# Designing a minibinder against the bacterial molybdenum carrier

The target is a molybdenum carrier protein from bacteria.

Target sequence: MVSLLNRIVSGGQTGVDRGALDAALEMQFPCGGWCPAGRLAEDGPIPDRYPLTELPNAGYEERTLQNLLDTDGTVVIHFGSLSGGTLETCEWCVARGKPVKIIDAATTLQAAAAEEIGRFVERYNIETLNVAGPRASKAPQAQQYAREAVTLMLERYVMPFLK

Starting binder: SREEARAELKAELQEALLELIALKANGEMDKDAASEKIAVVLYALEFIEPEEDPELAGSIDRDKYAETVEKAREVLEEVKAR

Predicted starting complex, target first:
């Protein structure tokens, strides 16, 4: 198996977004994405260590849309019912013809999520992967779950096949 | 064939999904009702693999598959009736 994946993208919000970026940074894997003007997140400005680019004159919705449009596919991780902004991201992916993979974190262990994400990346020949899901105030476990799932995905299904 | 039937169901659900998204966006369906139906269809699409028979696949919970698909068929019928 040869992986084409070369970049992890998110919007830099607390929760799933940051977990995905944390995983990439720890693994020294390329990452980035659009964030709101002013580097906005629910806990204040996004720390400078996250290599994100401000989308001019944009808030959360605009940068979410731009991230999914600029990438080859999106993994959405949800906790509990699929609703709210997380569901809207799925709807936008579908409406724009972008591949989307949905992970139900309530019923999927991180190692299983990693395998599912790895298969998704391979199936759709994804080079740039957008990762989306709820912010920490909606799901306190989200950042750790996403960090662990993306770390395992990179470690087991991507990086061995780049070397 | 069973594979052809699964492929047809998947295609119908994908079309219904686009319709539901449009109905929600246009205000032609209650937003909460549309969101619930969209979620049902999205979950079902994660399980439907035309090339893989769920009765022969050891990794799929047969009862959960049947329940998920039946809920999605109910949504599909409702969309078709509009």
């Amino acid at each position: 198996m040869v992986s084409l994946l070369n970049r992890i993208v998110s919007g830099g919000q607390t929760g799933v977004d940051r977990g995905a970026l944390d995983a990439a940074l720890e693994m020294q894997f390329p990452c980035g994405g659009w964030c709101p003007a002013g580097r906005l997140a629910e806990d204040g400005p996004i720390p400078d260590r996250y290599p994100l680019t401000e989308l001019p004159n944009a808030g959360y919705e605009e940068r979410t849309l731009q991230n999914l449009l600029d990438t080859d596919g999106t993994v959405v991780i949800h906790f509990g019912s699929l609703s709210g902004g997380t569901l809207e991201t799925c709807e936008w992916c579908v409406a724009r013809g972008k591949p989307v993979k949905i992970i139900d974190a309530a019923t999927t262990l991180q190692a299983a999520a990693a395998e599912e994400i790895g298969r998704f990346v391979e199936r759709y020949n994804i080079e740039t992967l957008n990762v989306a899901g709820p912010r920490a105030s909606k799901a306190p476990q989200a950042q750790q779950y996403a960090r662990e799932a993306v770390t395992l995905m990179l470690e087991r299904y991507v990086m061995p096949f780049l070397k | 064939s069973r594979e052809e039937a699964r492929a047809e169901l998947k295609a119908e659900l994908q079309e219904a999904l686009l319709e539901l998204i449009a109905l929600k966006a246009n205000g032609e369906m209650d937003k909460d009702a549309a969101s619930e139906k969209i979620a049902v269809v999205l979950y079902a699409l994660e399980f439907i693999e035309p090339e893989e028979d769920p009765e022969l696949a050891g990794s799929i919970d047969r009862d959960k598959y049947a329940e998920t698909v039946e809920k999605a068929r109910e949504v599909l019928e409702e969309v078709k009736a509009r």

All structures and binding effects described here are computed predictions, not measurements.

## The binder's helices and the target strand

In the starting design, binder Leu17 rests on target Val94, binder Ser35 grazes target Leu87 and Glu91, and binder Glu46 forms a salt bridge with target Lys101 and a hydrogen bond to the Ile102 backbone. Would changing leucine 17 to phenylalanine, serine 35 to glutamate and glutamate 46 to phenylalanine loosen the binder's grip?

Yes, its predicted grip loosens greatly. Glu35 reaches target Ser83, Gly84 and Leu87, but the binder shifts, and its Leu18 and Ile21 leave target Val94. Phe46 cannot make the old polar bonds, a plausible cause, though no substitution is isolated. The starting design remains the template, meaning the best design so far, on which each candidate is built.

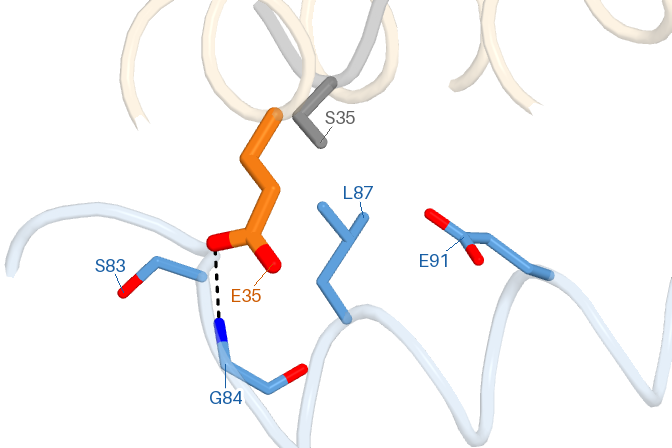
Serine 35 to glutamate, with the old side chain gray, the new one orange, and target Ser83, Gly84, Leu87 and Glu91 blue. The close-ups each come from a single predicted structure, whose polar contacts are dashed; the text goes by what most predictions agree on, which may be fewer bonds.

What is the effect of glutamate 46 to glutamine, at the binder position that engages target Lys101 and Ile102?

It is neutral: predicted binding is about the same, and the template stays. Gln46 gives up the salt bridge but lies against both residues and keeps the hydrogen bond to the Ile102 backbone. The charge therefore seems dispensable.

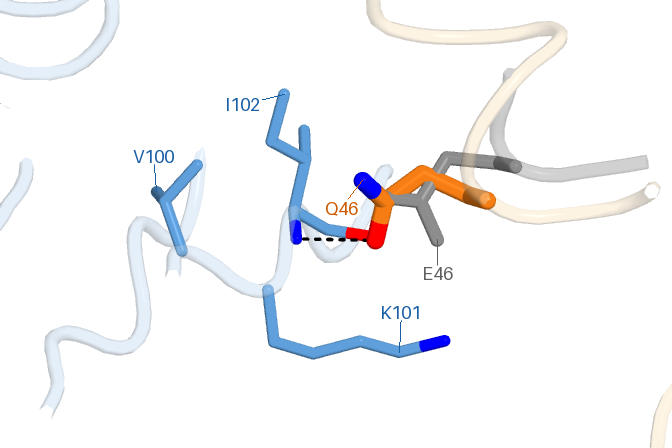
Glutamate 46 to glutamine, beside target Val100, Lys101 and Ile102.

Binder Glu55 sits in a loop, with no lasting target contact. After changing glutamate 55 to phenylalanine, does the binder attach better?

No, it is expected to attach about as before. The ring finds no steady partner either, which probably explains the result, and the substitution is not kept.

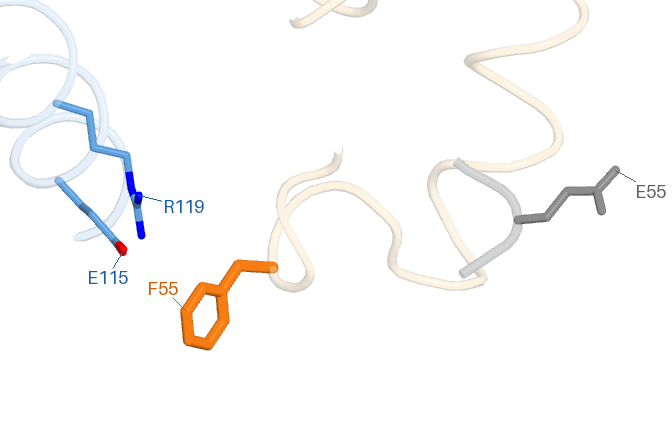
Glutamate 55 to phenylalanine near target Glu115 and Arg119, with the old binder laid onto the new pose.

On the binder's second helix, Ala39 brushes target Leu82, Tyr43 brushes target Asp104, and Glu46 holds target Lys101 and Ile102. How does a candidate with alanine 39 to valine, tyrosine 43 to phenylalanine and glutamate 46 to glutamine compare with the template?

It is predicted to outperform the template, and takes its place. Val39 meets target Leu82 and Leu87, Phe43 also settles on Leu82, and Gln46 hydrogen-bonds to the target backbone at Val100 and Ile102. Farther along, binder Glu52 pairs with target Arg123 and binder Leu56 meets target Arg119. Since Gln46 alone is neutral, better coverage of the hydrophobic leucines is a likely contributor, but the gain belongs to the combination.

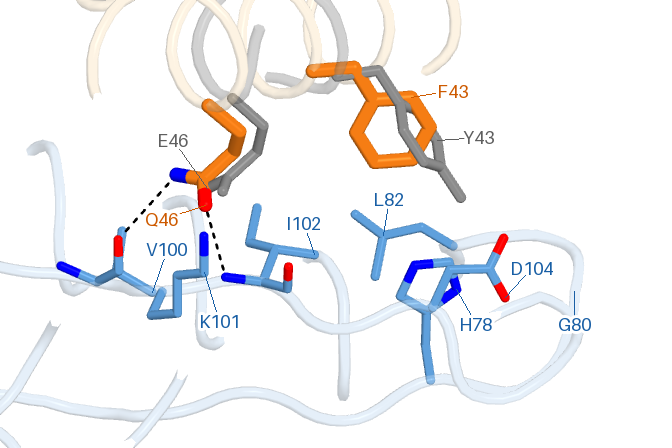
Glutamate 46 to glutamine and tyrosine 43 to phenylalanine, among target residues including Leu82, Val100, Lys101, Ile102 and Asp104.

## The loop and the outer helices

In this template, binder Glu55 forms a salt bridge with target Arg119. Is binding impaired by glutamate 55 to phenylalanine here?

No, predicted binding is preserved, and the template is unchanged. Phe55 loses the bridge and makes no lasting contact instead, suggesting that this charge pair contributes little.

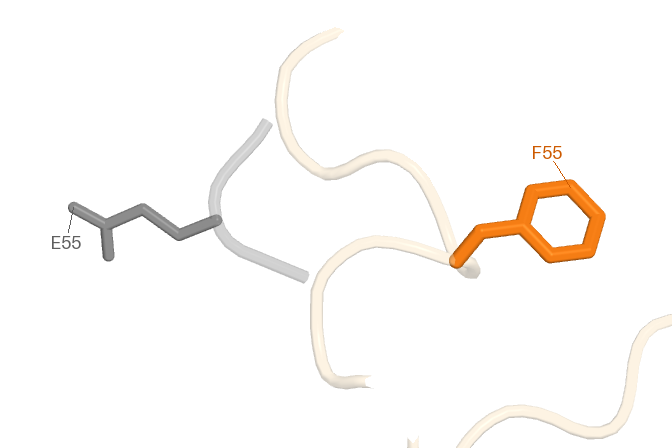
Glutamate 55 to phenylalanine, with the old binder laid onto the new pose and no target residue near enough to draw.

Binder Gln14 and Ala25 in the first helix, and Val75 in the third, have no steady target partners. With glutamine 14 to lysine, alanine 25 to glutamate and valine 75 to lysine, is the candidate expected to keep, gain or lose binding?

It is expected to lose binding, and is set aside. None of the new side chains engages the target, although binder Leu56 slips off target Arg119. Direct contacts do not explain the decline; the added charges might disturb the binder's own fold.

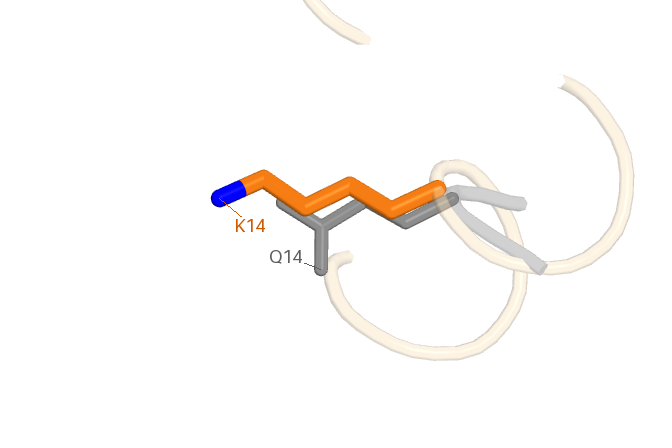
Glutamine 14 to lysine, with no target residue near enough to draw.

## The target strand and Arg123

Binder Leu17 touches target Val94, binder Gln46 bonds to the backbone of target Val100 and Ile102, and binder Glu52 pairs with target Arg123. Would leucine 17 to isoleucine, glutamine 46 to tyrosine and glutamate 52 to tryptophan cost the binder grip?

Yes, the modelled grip is far looser, so the template stays. Ile17 still touches target Val94. Tyr46 keeps the hydrogen bond to target Val100 but loses that to Ile102, and Trp52 has no steady partner. Either polar loss could contribute.

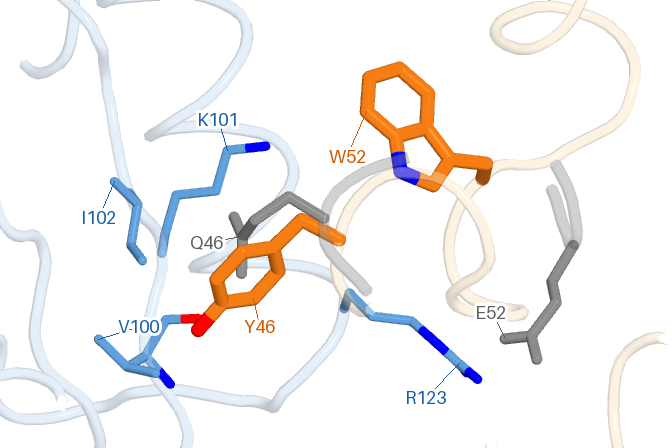
Glutamine 46 to tyrosine and glutamate 52 to tryptophan, with target Val100, Lys101, Ile102 and Arg123.

Binder Ser35 only skims target Leu87, while Gln46 holds the target strand and Glu52 holds target Arg123. What effect do serine 35 to leucine, glutamine 46 to isoleucine and glutamate 52 to tryptophan have?

It is strongly unfavourable: predicted binding suffers, and the candidate is dropped. The binder cannot be placed reliably on the target, so its new contacts are unknown. Isoleucine's side chain cannot hydrogen-bond and tryptophan cannot form a salt bridge, which may leave the helix poorly anchored.

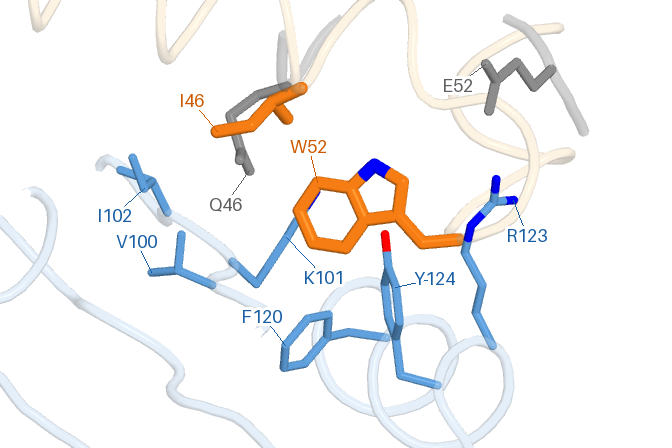
Glutamate 52 to tryptophan and glutamine 46 to isoleucine, laid onto the earlier pose near target Val100, Lys101, Ile102 and Arg123.

Beyond the same Gln46 and Glu52 contacts, binder Leu56 leans on target Arg119. Does the binder attach better after glutamine 46 to tyrosine, glutamate 52 to glutamine and leucine 56 to glutamine?

No, it is predicted to attach far less well, and the template stands. Tyr46 touches target Lys101 without bonding to the backbone, Gln52 hardly reaches target Arg123, and Gln56 has no regular contact. Weakening the strand and helix contacts together probably accounts for the drop.

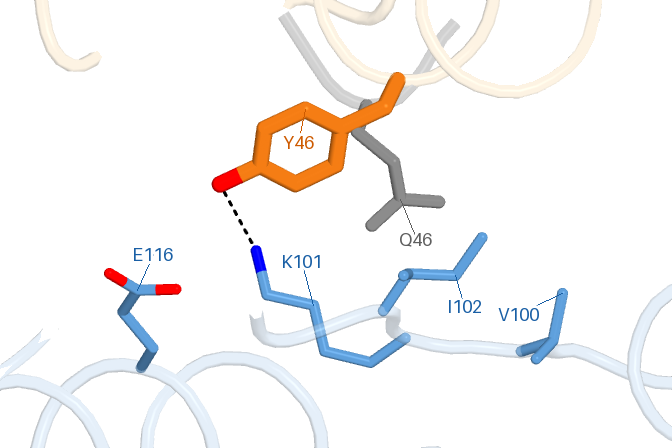
Glutamine 46 to tyrosine, beside target Val100, Lys101, Ile102 and Glu116.

## The second helix and adjoining loop

Binder Pro50 lies late in the second helix and makes no steady target contact. How does proline 50 to lysine compare with the template?

It is predicted to outperform it by a wide margin, and becomes the new template. Lys50 forms a salt bridge with target Glu116. In the loop, binder Glu55 now lies against target Arg119, and binder Leu56 gains target Glu115 and Glu116. Proline lacks the backbone amide hydrogen that a helix uses, so its removal may let helix and loop settle against the target, whatever the bridge adds.

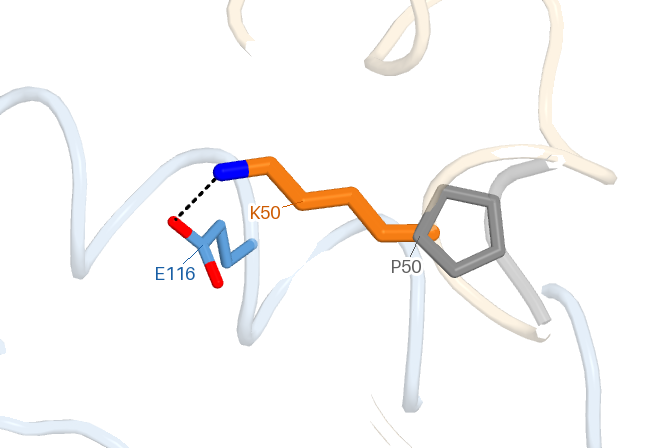
Proline 50 to lysine, with target Glu116.

Binder Leu42 sits against target Ile102, Gln46 bonds to the target strand, and Glu52 pairs with target Arg123. Is binding impaired by leucine 42 to glycine, glutamine 46 to glutamate and glutamate 52 to aspartate?

Yes, predicted binding is severely impaired, and the candidate is discarded. No dependable bound arrangement emerges to explain why. Glutamate at 46 is tolerated in the starting design, so suspicion falls more on glycine, which removes a hydrophobic side chain and destabilises helices, or on aspartate's shorter reach.

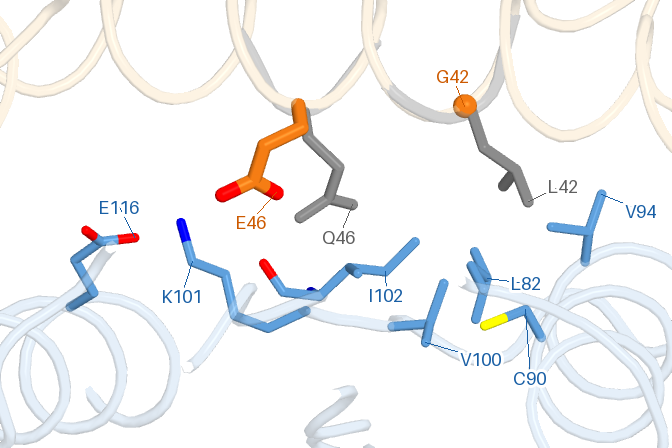
Glutamine 46 to glutamate and leucine 42 to glycine, laid onto the earlier pose near target Leu82, Val94, Val100, Lys101 and Ile102.

Binder Leu56 nestles against target Glu115, Glu116 and Arg119. Should leucine 56 to valine keep, gain or lose binding?

It is predicted to keep it, and the template retains leucine. The shorter Val56 touches only target Glu115, so leucine's broader contact appears unnecessary.

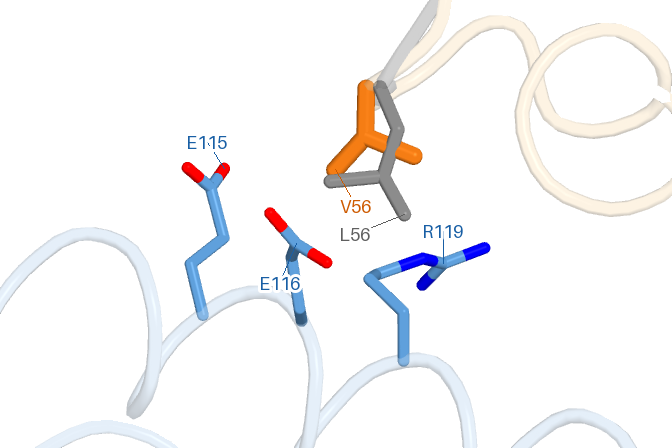
Leucine 56 to valine, with target Glu115, Glu116 and Arg119.

## The target helices around Glu91 and Arg119

Binder Ile38 lies against target Glu91, binder Asp53 forms a salt bridge with target Arg119, and binder Arg62 has no steady target partner. Would isoleucine 38 to aspartate, aspartate 53 to asparagine and arginine 62 to tyrosine loosen the grip?

Yes, the computed grip loosens sharply, and the template stays. Asp38 puts a negative charge beside target Glu91, Asn53 loses the bridge, and Tyr62 remains uninvolved. Binder Glu49 also loses target Arg123, although binder Glu55 gains a bridge to target Arg119. Repulsion and lost charge pairs are likely causes, in unknown shares.

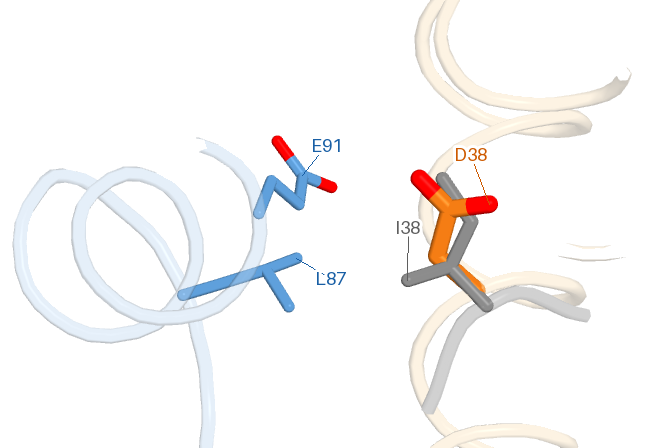
Isoleucine 38 to aspartate, beside target Leu87 and Glu91.

Binder Lys50 pairs with target Glu116. What is the effect of lysine 50 to isoleucine?

It is neutral: modelled binding is essentially unaltered, and lysine stays in the template. Ile50 only grazes target Lys101 and Glu116, while binder Phe43 picks up target His78. As the salt bridge can go at little cost, the earlier gain here probably owes more to removing proline than to adding charge.

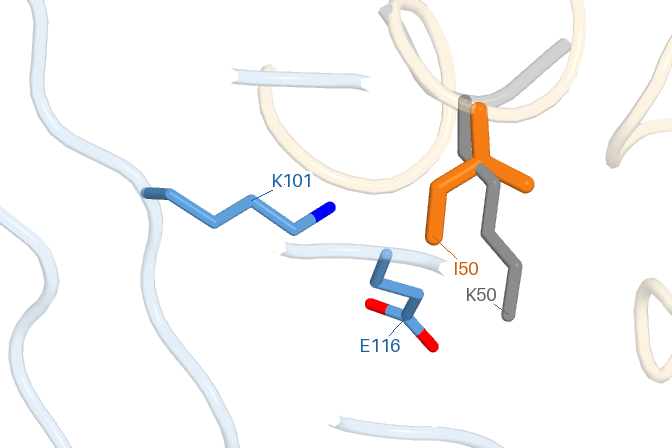
Lysine 50 to isoleucine, with target Lys101 and Glu116.

Binder Ile21 covers target Glu91 and Val94, Ser35 skims target Leu87, and Gln46 bonds to the target strand. After isoleucine 21 to histidine, serine 35 to methionine and glutamine 46 to tyrosine, does the binder attach better?

No, it is expected to attach much less well, and the substitutions are not kept. Its placement is too uncertain to read contacts from. Tyr46 recurs in poor candidates, but a more polar histidine beside target Val94 could also hurt.

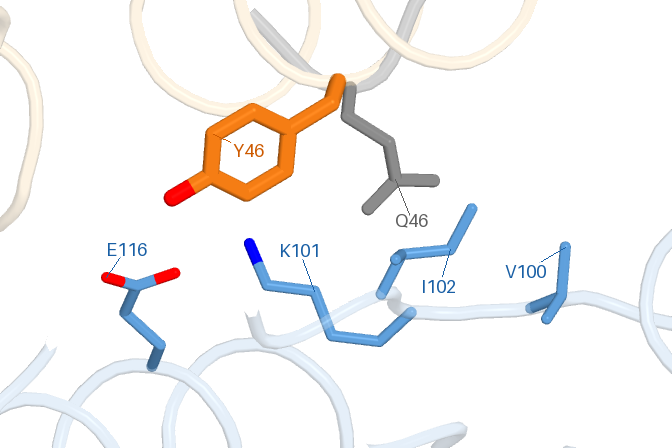
Glutamine 46 to tyrosine, laid onto the earlier pose near target Val100, Lys101, Ile102 and Glu116.

Binder Glu49 lies against target Arg123 and Tyr124, with a salt bridge to the former and a hydrogen bond to the latter. How does glutamate 49 to aspartate compare with the template?

It probably matches the template in predicted binding, and is not adopted. Asp49 keeps both polar links and adds a backbone hydrogen bond with target Arg123, so either acid seems to serve.

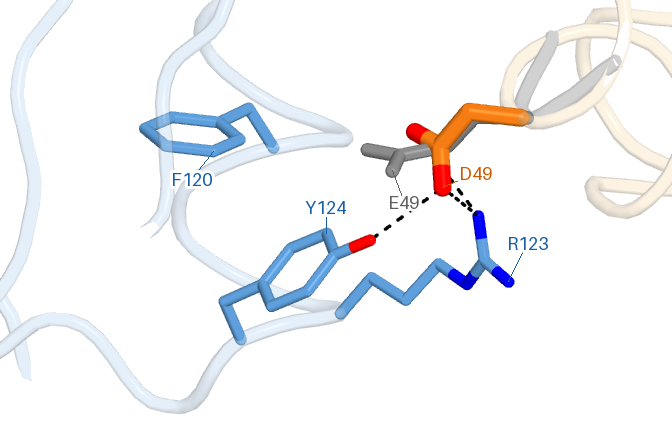
Glutamate 49 to aspartate, with target Phe120, Arg123 and Tyr124.

## The whole interface

The best design carries alanine 39 to valine, tyrosine 43 to phenylalanine, glutamate 46 to glutamine and proline 50 to lysine. It is predicted to bind far better than the starting design, with a confidently modelled interface.

Final binder: SREEARAELKAELQEALLELIALKANGEMDKDAASEKIVVVLFALQFIEKEEDPELAGSIDRDKYAETVEKAREVLEEVKAR

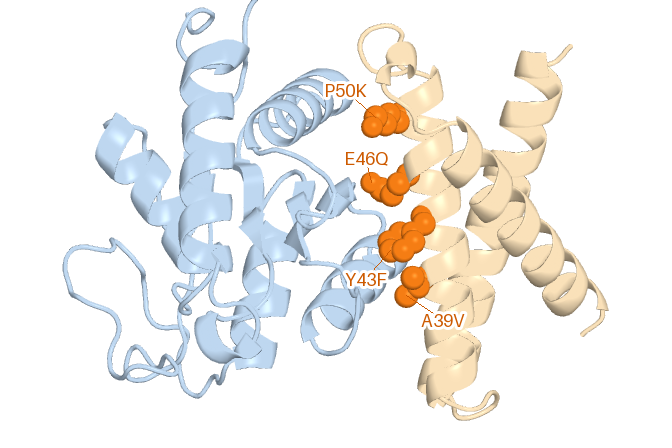
The final complex, with the target pale blue, the binder pale orange and the side chains that differ from the start as orange spheres.

The predictions favor a hydrophobic binder face: Leu17, Leu18 and Ile21 around target Val94, Ile38 against target Glu91, Val39 and Phe43 over target Leu82, and Leu42 on target Ile102. At binder position 46 they favor glutamine or glutamate, either of which hydrogen-bonds to the target's Ile102 backbone.

Along the neighbouring target helix, the favored design presents acids at 49, 52 and 53 to target Arg119 and Arg123. Binder position 50 does well with lysine or isoleucine, 56 accepts leucine or valine, and 55 tolerates phenylalanine.

The predictions argue most directly against proline at 50. They also disfavor candidates with aromatic residues or isoleucine at 46, glycine at 42, an acid at 38, histidine at 21 or replacements for Glu52, although these warnings all come from combined substitutions.